The target was the FAD assembly factor SdhE from Gammaproteobacteria: MSVRSETFRRIQWQCRRGLNEVEVILIPFLEQQFEQLSSEEQQTFEVLLANEDMDLFDWFTRRAVSDEDSVQLLVEKILSCVESKF

The starting binder was an antibody Fv: VH: QVQLQESGPGLVKPSETLSLTCAVSGYSSSRSTFYGWIRQPPGKGLEWIGSISYLGTTLYNPSLKSRVTISVDTSKNQFSLKLSSVTAADTAVYYCAGSIFLRIAFLNWGQGTLVTVSS VL: QSVLTQPPSVSAAPGQKVTISCSGSSSNSGKSYFSWYQQLPGTAPKLLIYDNNKRPSGIPDRFSGSKSGTSATLGITGLQTGDEADYYCGTADRSSGVVFGGGTKLEIK

Predicted starting complex, target first:
Amino acid sequence: MSVRSETFRRIQWQCRRGLNEVEVILIPFLEQQFEQLSSEEQQTFEVLLANEDMDLFDWFTRRAVSDEDSVQLLVEKILSCVESKF
Amino acid sequence: QVQLQESGPGLVKPSETLSLTCAVSGYSSSRSTFYGWIRQPPGKGLEWIGSISYLGTTLYNPSLKSRVTISVDTSKNQFSLKLSSVTAADTAVYYCAGSIFLRIAFLNWGQGTLVTVSS
Amino acid sequence: QSVLTQPPSVSAAPGQKVTISCSGSSSNSGKSYFSWYQQLPGTAPKLLIYDNNKRPSGIPDRFSGSKSGTSATLGITGLQTGDEADYYCGTADRSSGVVFGGGTKLEIK
């Protein structure tokens, strides 16, 4: 397997969350969009995944915005991608 | 299209528990949809009581949290409100509502039911 | 706790434009998602605007929303007598949950 495959599986593991509401958003985005992200966006995605489930939940349900502009832009991209599938 | 209908007693005695049920029809469950309870005292504004996701995560108004329980019964497509230790200040029209996808902004509303708290 | 402040009332003539303001507290850091609801007399609220400026299906484009800092504005053009209603802004935040403004009565004169 390539180095990309190992990196993908590591990040996929980090998309497993205690809150199912968050997980059902993260996993499809990873599978469909992650490899199309820029290197900077991919790094921001890992920063996003380092946050607690409740922070992600609040951002994804629009109860809060991230104080880091790059993280918030990525949150908005994630939500746009999930919504376009509906 | 989603339809919501509140049901429950219209009169509740002080210190007792207000109990309402909201029946949801015409819509398949979405894992990202919230259902909420909002009340409006006669002649006054809207107050959010709380919400529950179809996956069971609850959010409550901090000012009411100690008295509120919201639950969902996915097998019946129903969610419920229990508000304990009621007073006359809890007299209001109670609405149930369903949210826009991944938001706590309410798109579909029931017609509302007046609950009066009186001796 | 977030507080949303709206003027108690506004008035305008048929065919005119009106704006309704909604001022938030600084606790949101000015990064909020605002919604707007119309409540006709004797009826349940109806969602007009979500995510600051988006309309649900079926809401005509003469209703618009915008946000500046901690404040939101609902715009209504081509006013009709049927627009006479109470209008509520709303936000959701992690500390207060869902917060509604006090409401603005729109009178068409």
């Amino acid at each position: 397997m390539s180095v990309r495959s190992e990196t993908f599986r590591r990040i996929q593991w980090q998309c497993r969350r205690g809150l199912n509401e968050v997980e059902v958003i993260l996993i499809p985005f990873l599978e469909q969009q992650f490899e199309q992200l820029s290197s900077e966006e991919q790094q921001t995605f890992e920063v996003l995944l380092a946050n607690e489930d409740m922070d992600l939940f609040d951002w994804f349900t629009r109860r809060a915005v991230s104080d880091e502009d790059s993280v918030q832009l990525l949150v908005e991209k994630i939500l746009s991608c999930v919504e376009s599938k509906f | 299209q989603v339809q919501l209908q509140e049901s429950g007693p219209g009169l509740v005695k002080p210190s007792e528990t207000l109990s309402l049920t909201c029946a949801v029809s015409g819509y398949s469950s979405s894992r990202s949809t919230f259902y909420g309870w909002i009340r409006q005292p006669p002649g006054k504004g809207l107050e959010w009581i709380g919400s529950i996701s179809y996956l069971g995560t609850t959010l409550y108004n901090p000012s009411l949290k100690s008295r509120v329980t919201i639950s969902v019964d996915t097998s019946k497509n129903q969610f419920s409100l229990k508000l304990s230790s009621v007073t006359a200040a809890d007299t209001a029209v109670y609405y149930c509502a369903g949210s826009i996808f991944l938001r706590i902004a309410f798109l579909n509303w029931g017609q509302g039911t007046l609950v009066t708290v009186s001796s | 706790q977030s507080v949303l402040t709206q003027p108690p009332s506004v008035s305008a003539a048929p065919g005119q434009k009106v704006t309704i303001s909604c001022s938030g507290s600084s606790s949101n850091s000015g990064k909020s998602y605002f919604s707007w609801y119309q409540q006709l007399p004797g009826t349940a609220p109806k969602l007009l605007i979500y995510d600051n400026n988006k309309r649900p299906s079926g809401i005509p484009d003469r209703f618009s929303g915008s946000k500046s800092g901690t404040s939101a504005t609902l715009g209504i053009t081509g006013l009709q007598t049927g627009d006479e209603a109470d209008y509520y802004c709303g936000t959701a935040d992690r500390s207060s949950g869902v917060v509604f403004g006090g409401g603005t009565k729109l009178e068409i004169k």

The site was largely helical, with acidic E21, D55, D58 and E83, hydrophobic I25, F57, V82 and F86, and a loop bearing R62 and R63. Numbering is sequential along each chain, and residues without a chain label are the target's. All structures and changes in binding were computed, not measured. Each step modified the best design so far, the template.

The first step combined heavy-chain Y to W at position 35 and L to F at 102, and the variant was predicted to be an improved binder. Heavy-chain L102 had touched I25 and made a backbone hydrogen bond to R62. The phenylalanine lost that bond but reached V82 and F86 as well, plausibly covering the hydrophobic patch better. Position 35 made no steady contact either way, though an indirect contribution remained possible. This became the template.

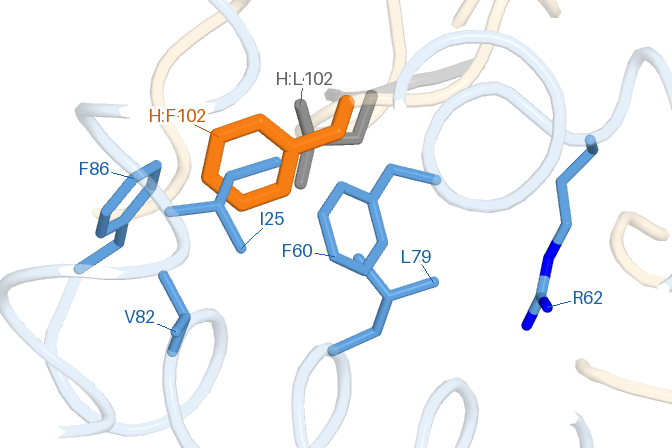
Heavy-chain L to F at 102 near I25, V82 and F86, with the old side chain gray, the new orange and the target blue. In every panel, a dashed line is a polar contact in that particular model; the text counts only contacts that most of the models share.

With heavy-chain L to R at position 55 and F to L at 101, predicted affinity decreased. The arginine hydrogen-bonded to N20 but gave up packing on E21 and V24, while the leucine kept E83 and lost F86. Less nonpolar contact was the likely cost.

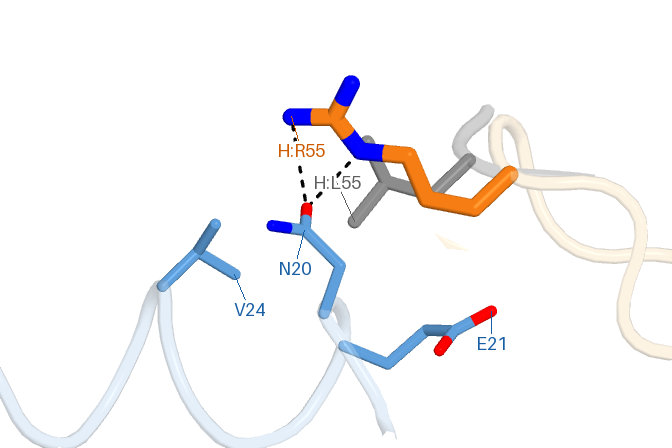
Heavy-chain L to R at 55 near N20, E21 and V24.

Heavy-chain L to N at position 59 and F to E at 102, with light-chain Y to M at 33 and D to N at 51, gave a far worse binder in the model. No reliable pose emerged. The replacements put a charge where the hydrophobic patch had been covered and removed the acid that paired with R62.

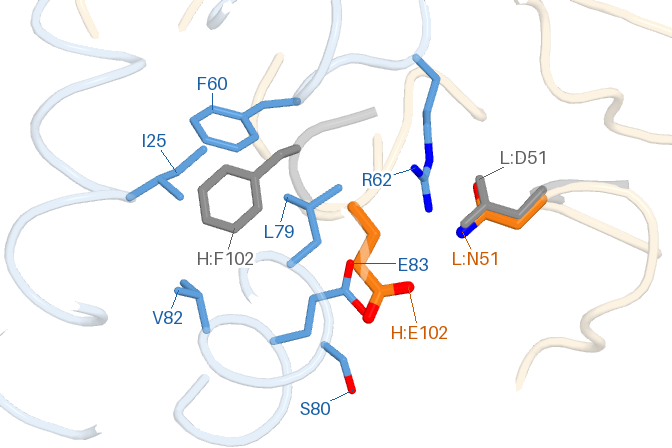
Heavy-chain F to E at 102 and light-chain D to N at 51, laid onto the template's pose near I25, R62 and V82.

Given heavy-chain R to Q at position 31 and I to L at 104, plus light-chain Y to Q at 33 and D to G at 51, the variant was expected to fall far short of the template. Its placement was also uncertain. Light-chain Y33 had hydrogen-bonded to R62, Q72 and E76, so losing it along with light-chain D51 may have left R62 poorly held.

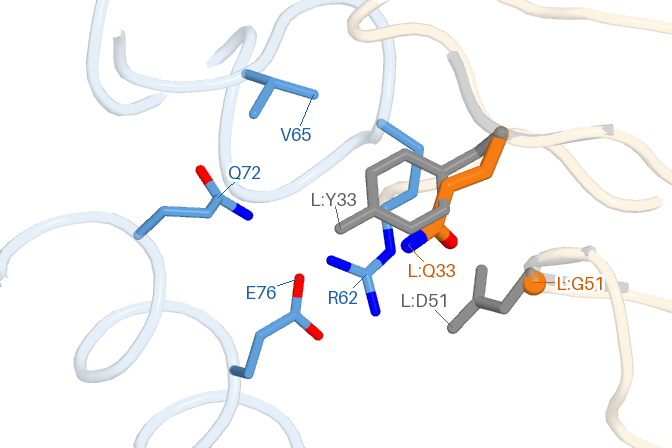
Light-chain Y to Q at 33 and D to G at 51, laid onto the template's pose near R62, Q72 and E76.

When the binder acquired heavy-chain S to V at position 53, L to D at 55 and R to Y at 103, with light-chain D to G at 51, the modelled complex became much less stable. The pose shifted. E21 lost its hydrogen bond from the serine and faced a like charge in the new aspartate, and the salt bridges to E83 and R62 vanished.

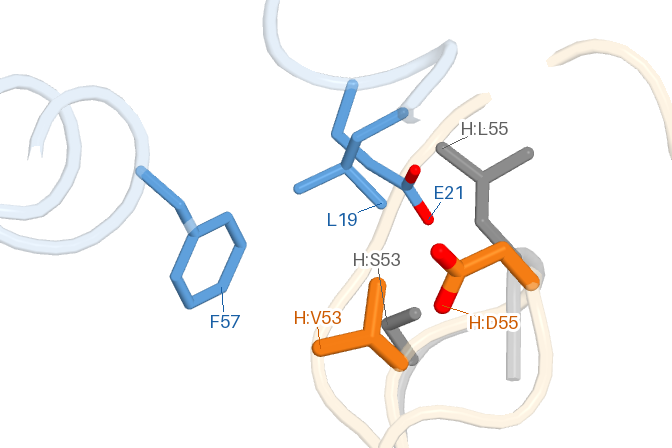
Heavy-chain L to D at 55 and S to V at 53 near L19, E21 and F57, with the old binder laid onto the new pose.

Under heavy-chain G to L at position 56, T to R at 57 and I to M at 104, with light-chain R to Y at 94, computed affinity dropped sharply. The new arginine replaced the threonine's hydrogen bonding to E21 with a salt bridge. That apparently could not offset losing light-chain R94's pairing with D55 and D58, and packing on T61, V82 and F86.

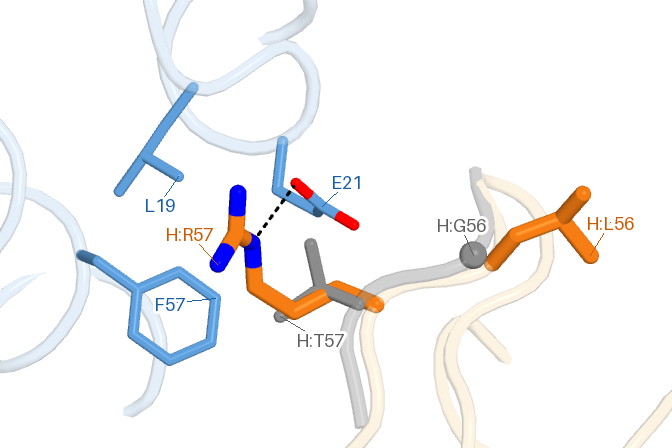
Heavy-chain T to R at 57 and G to L at 56 near L19, E21 and F57.

The variant with heavy-chain L to F at position 59 and F to Q at 101 was predicted to bind about as well as the template. Position 59 still lay against F57, and the glutamine traded packing on F86 for a hydrogen bond to the E83 backbone, perhaps an even exchange. Neither replacement was kept.

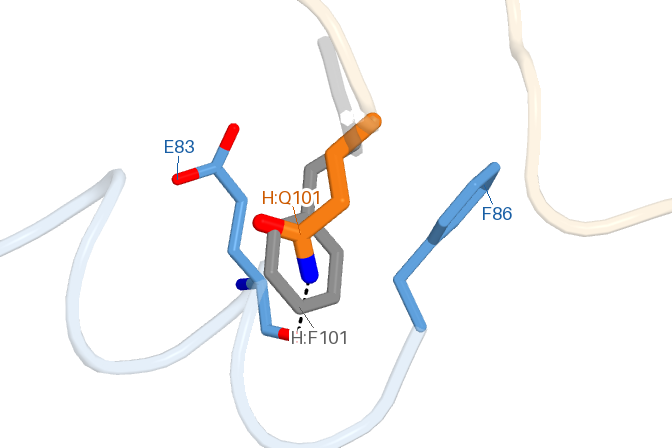
Heavy-chain F to Q at 101 near E83 and F86.

With heavy-chain L to I at position 55, R to W at 103 and I to Y at 104, plus light-chain A to P at 92, predicted affinity decreased steeply. The tryptophan packed on T61, R62 and E83 but could not form the arginine's salt bridge. Positions 55 and 104 also lost V24 and T61 respectively, so the cost may have been shared.

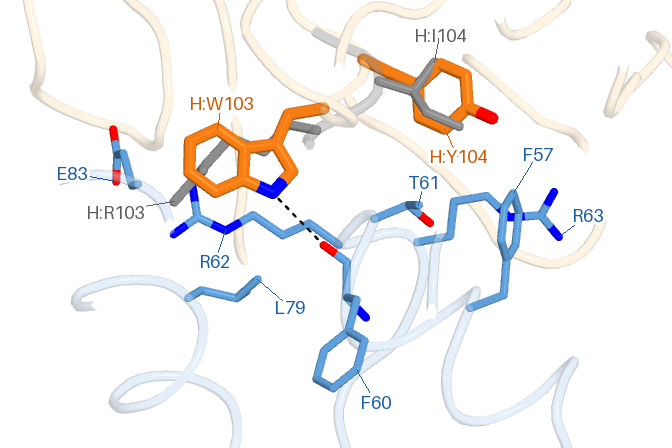
Heavy-chain R to W at 103 and I to Y at 104 near T61, R62, R63 and E83.

Light-chain Y to G at position 33 and A to I at 92 produced a far worse binder in the model. Position 92 touched R63 as before, whereas glycine retained none of the tyrosine's hydrogen bonds or its packing on R62 and V65, making it the likelier cause.

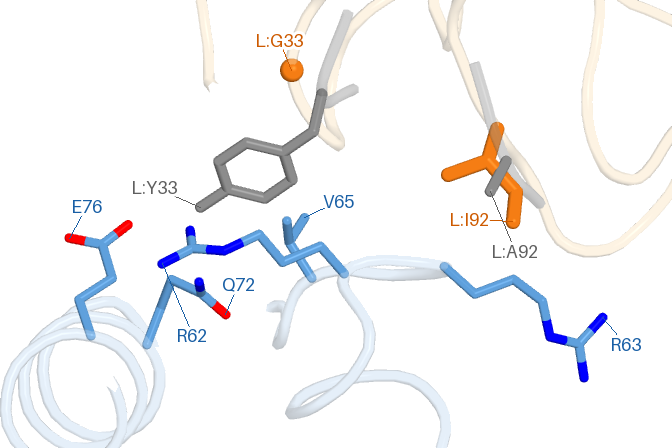
Light-chain Y to G at 33 and A to I at 92 near R62, R63, V65, Q72 and E76.

Given heavy-chain S to V at position 30, G to A at 56 and L to V at 59, with light-chain Y to F at 33, the variant was expected to fall short of the template. The heavy-chain replacements changed little in their own contacts. Phenylalanine preserved the packing on R62 and V65 without the hydrogen bonds, suggesting that the tyrosine's hydroxyl mattered too.

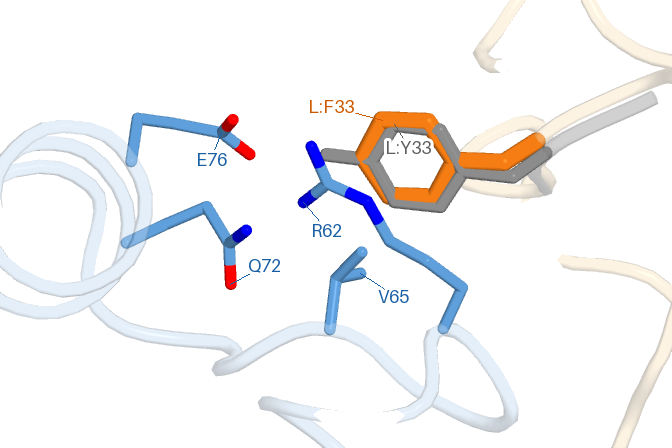
Light-chain Y to F at 33 near R62, V65, Q72 and E76.

Once the binder carried heavy-chain F to Y at position 102 and light-chain R to Y at 94, the modelled complex was much less stable. Position 102 kept I25 and V82 but lost F86. The light-chain tyrosine packed on D58 but, being neutral, could not pair with the charges of D55 and D58.

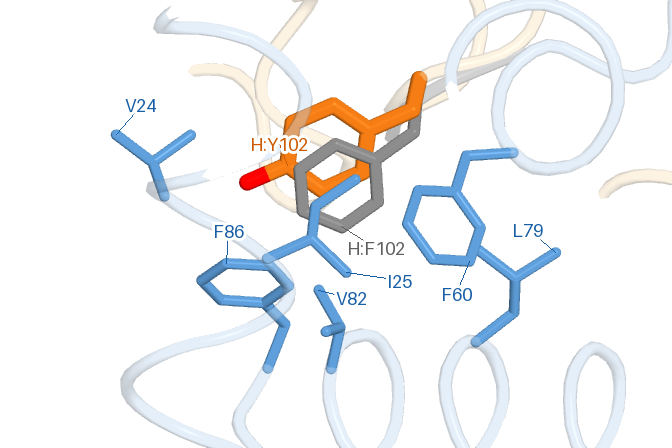
Heavy-chain F to Y at 102 near I25, V82 and F86.

Under heavy-chain L to Y at position 59 and light-chain R to S at 94, computed affinity fell a long way. Position 59 stayed on F57, while the serine made only a backbone hydrogen bond to R63. The missing salt bridges to D55 and D58 again seemed the best explanation.

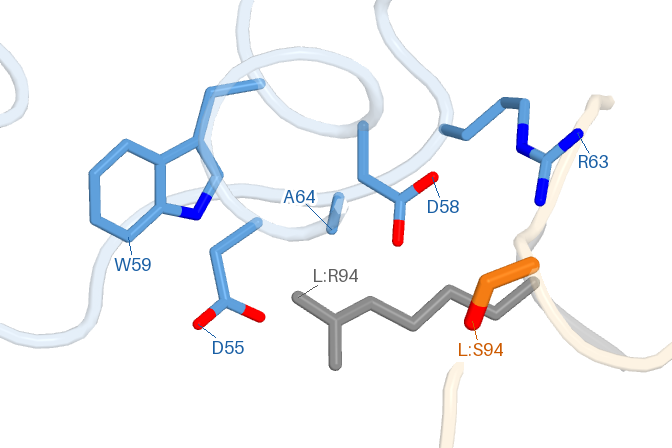
Light-chain R to S at 94 near D55, D58 and R63.

Heavy-chain S to H at position 53, G to H at 56 and F to D at 102, with light-chain R to Y at 94, yielded a severely compromised binder in the prediction. No pose could be trusted. Plausible causes included crowding near E21, an acid facing I25 and V82, and the lost arginine.

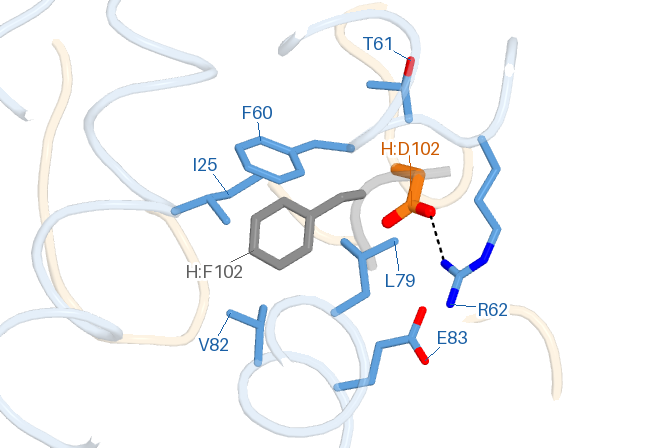
Heavy-chain F to D at 102 near I25, V82 and E83.

With heavy-chain Y to A at position 54, L to G at 55 and F to R at 102, plus light-chain Y to N at 33, predicted affinity decreased greatly. The model found no convincing arrangement. Side chains that had covered V24, I25 and V65 were now small or charged, and their effects could not be separated.

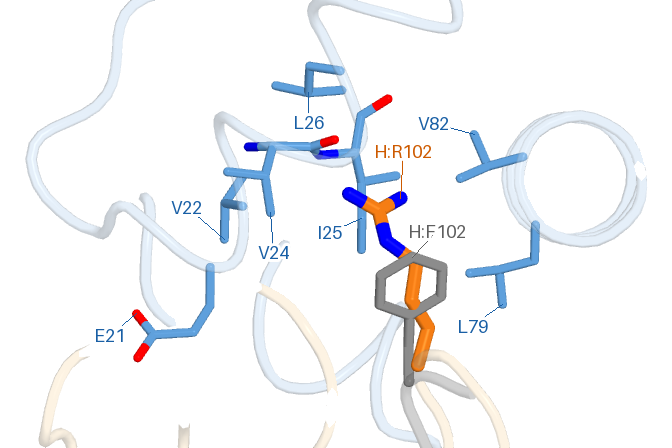
Heavy-chain F to R at 102, laid onto the template's pose near V24, I25 and V82.

Heavy-chain S to F at position 29, S to D at 30, F to G at 102 and R to H at 103 made a far worse binder in the model. Positions 29 and 30 hardly engaged the target. Glycine regained the backbone hydrogen bond to R62 but had no side chain for the hydrophobic patch, and histidine lost the salt bridge to E83.

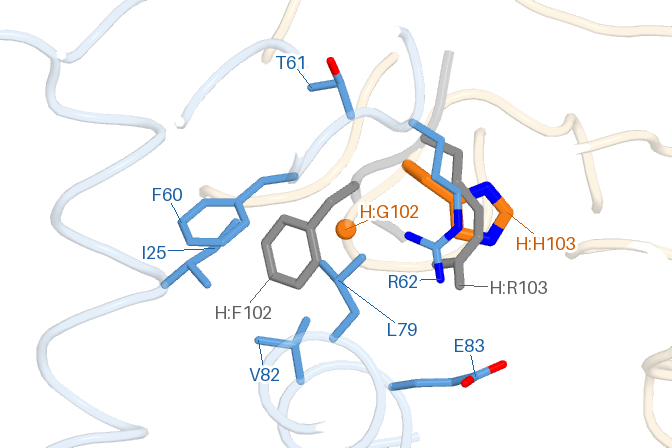
Heavy-chain F to G at 102 and R to H at 103 near I25, R62, V82 and E83.

Given heavy-chain Y to K at position 27, S to G at 32, L to F at 55 and I to P at 104, the variant was expected to surpass the template. The phenylalanine covered N20, E21 and V24, as leucine had, and nearby heavy-chain T57 gained packing on E21 and F57. Positions 27 and 32 made little or no contact, the proline only grazed T61 and R62, and heavy-chain F102 left V82 and F86. The contacts did not clearly explain the gain. This became the template.

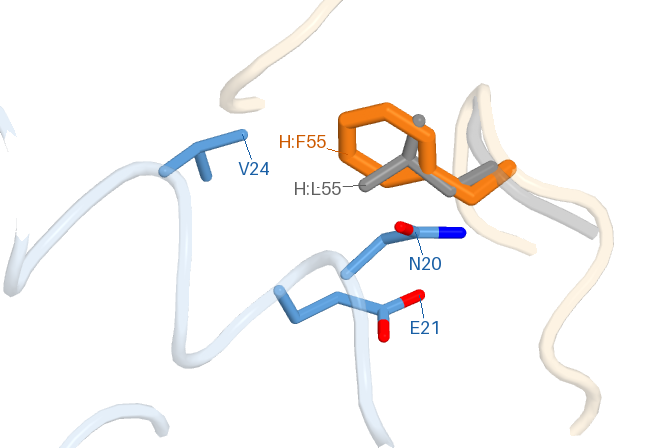
Heavy-chain L to F at 55 near N20, E21 and V24.

When the binder took on heavy-chain F to S at position 55 and light-chain K to I at 31, the modelled complex became less stable. Serine hydrogen-bonded to E21 but no longer packed on it or V24, and isoleucine lost the lysine's contact with V65. The template stood.

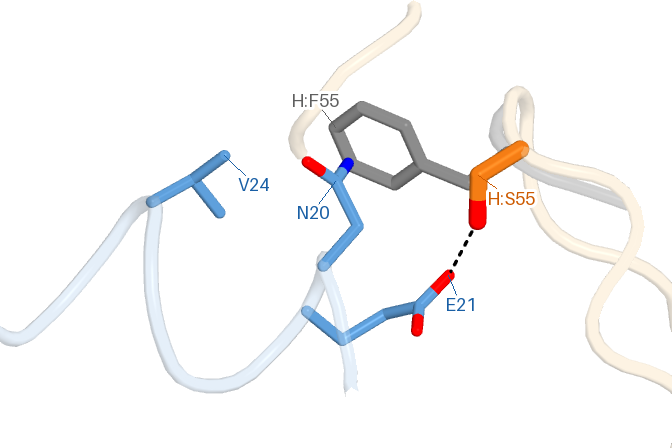
Heavy-chain F to S at 55 near N20, E21 and V24.

The best design, predicted to bind far better than the start and with a confidently modelled interface, carried heavy-chain K27, G32, W35, F55, F102 and P104: VH: QVQLQESGPGLVKPSETLSLTCAVSGKSSSRGTFWGWIRQPPGKGLEWIGSISYFGTTLYNPSLKSRVTISVDTSKNQFSLKLSSVTAADTAVYYCAGSIFFRPAFLNWGQGTLVTVSS VL: QSVLTQPPSVSAAPGQKVTISCSGSSSNSGKSYFSWYQQLPGTAPKLLIYDNNKRPSGIPDRFSGSKSGTSATLGITGLQTGDEADYYCGTADRSSGVVFGGGTKLEIK

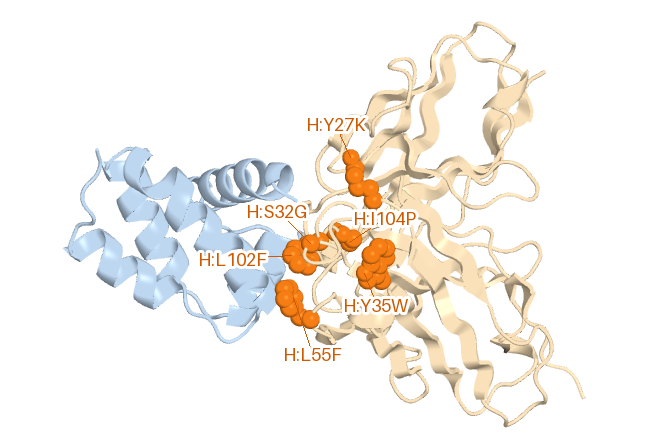
The whole final complex, with the target pale blue, the binder pale orange and the changed side chains as orange spheres.

Although replacements always came in groups, the predictions favored a consistent chemistry. They preferred phenylalanine at heavy-chain 55, over N20, E21 and V24, and at heavy-chain 102, which ended against E21, V24, I25 and T61. E21 was best served by the small hydrogen-bonding heavy-chain S53 and T57. Charges were favored where they had partners: light-chain R94 with D55 and D58, light-chain D51 with R62, and heavy-chain R103 with E83. Light-chain Y33 supplied a ring for R62 and V65 and hydrogen bonds for Q72 and E76. Heavy-chain 59 and 101 appeared more tolerant. The changes to avoid were charged or tiny side chains at heavy-chain 55 and 102, loss of the light-chain tyrosine, and neutral replacements that broke those salt bridges.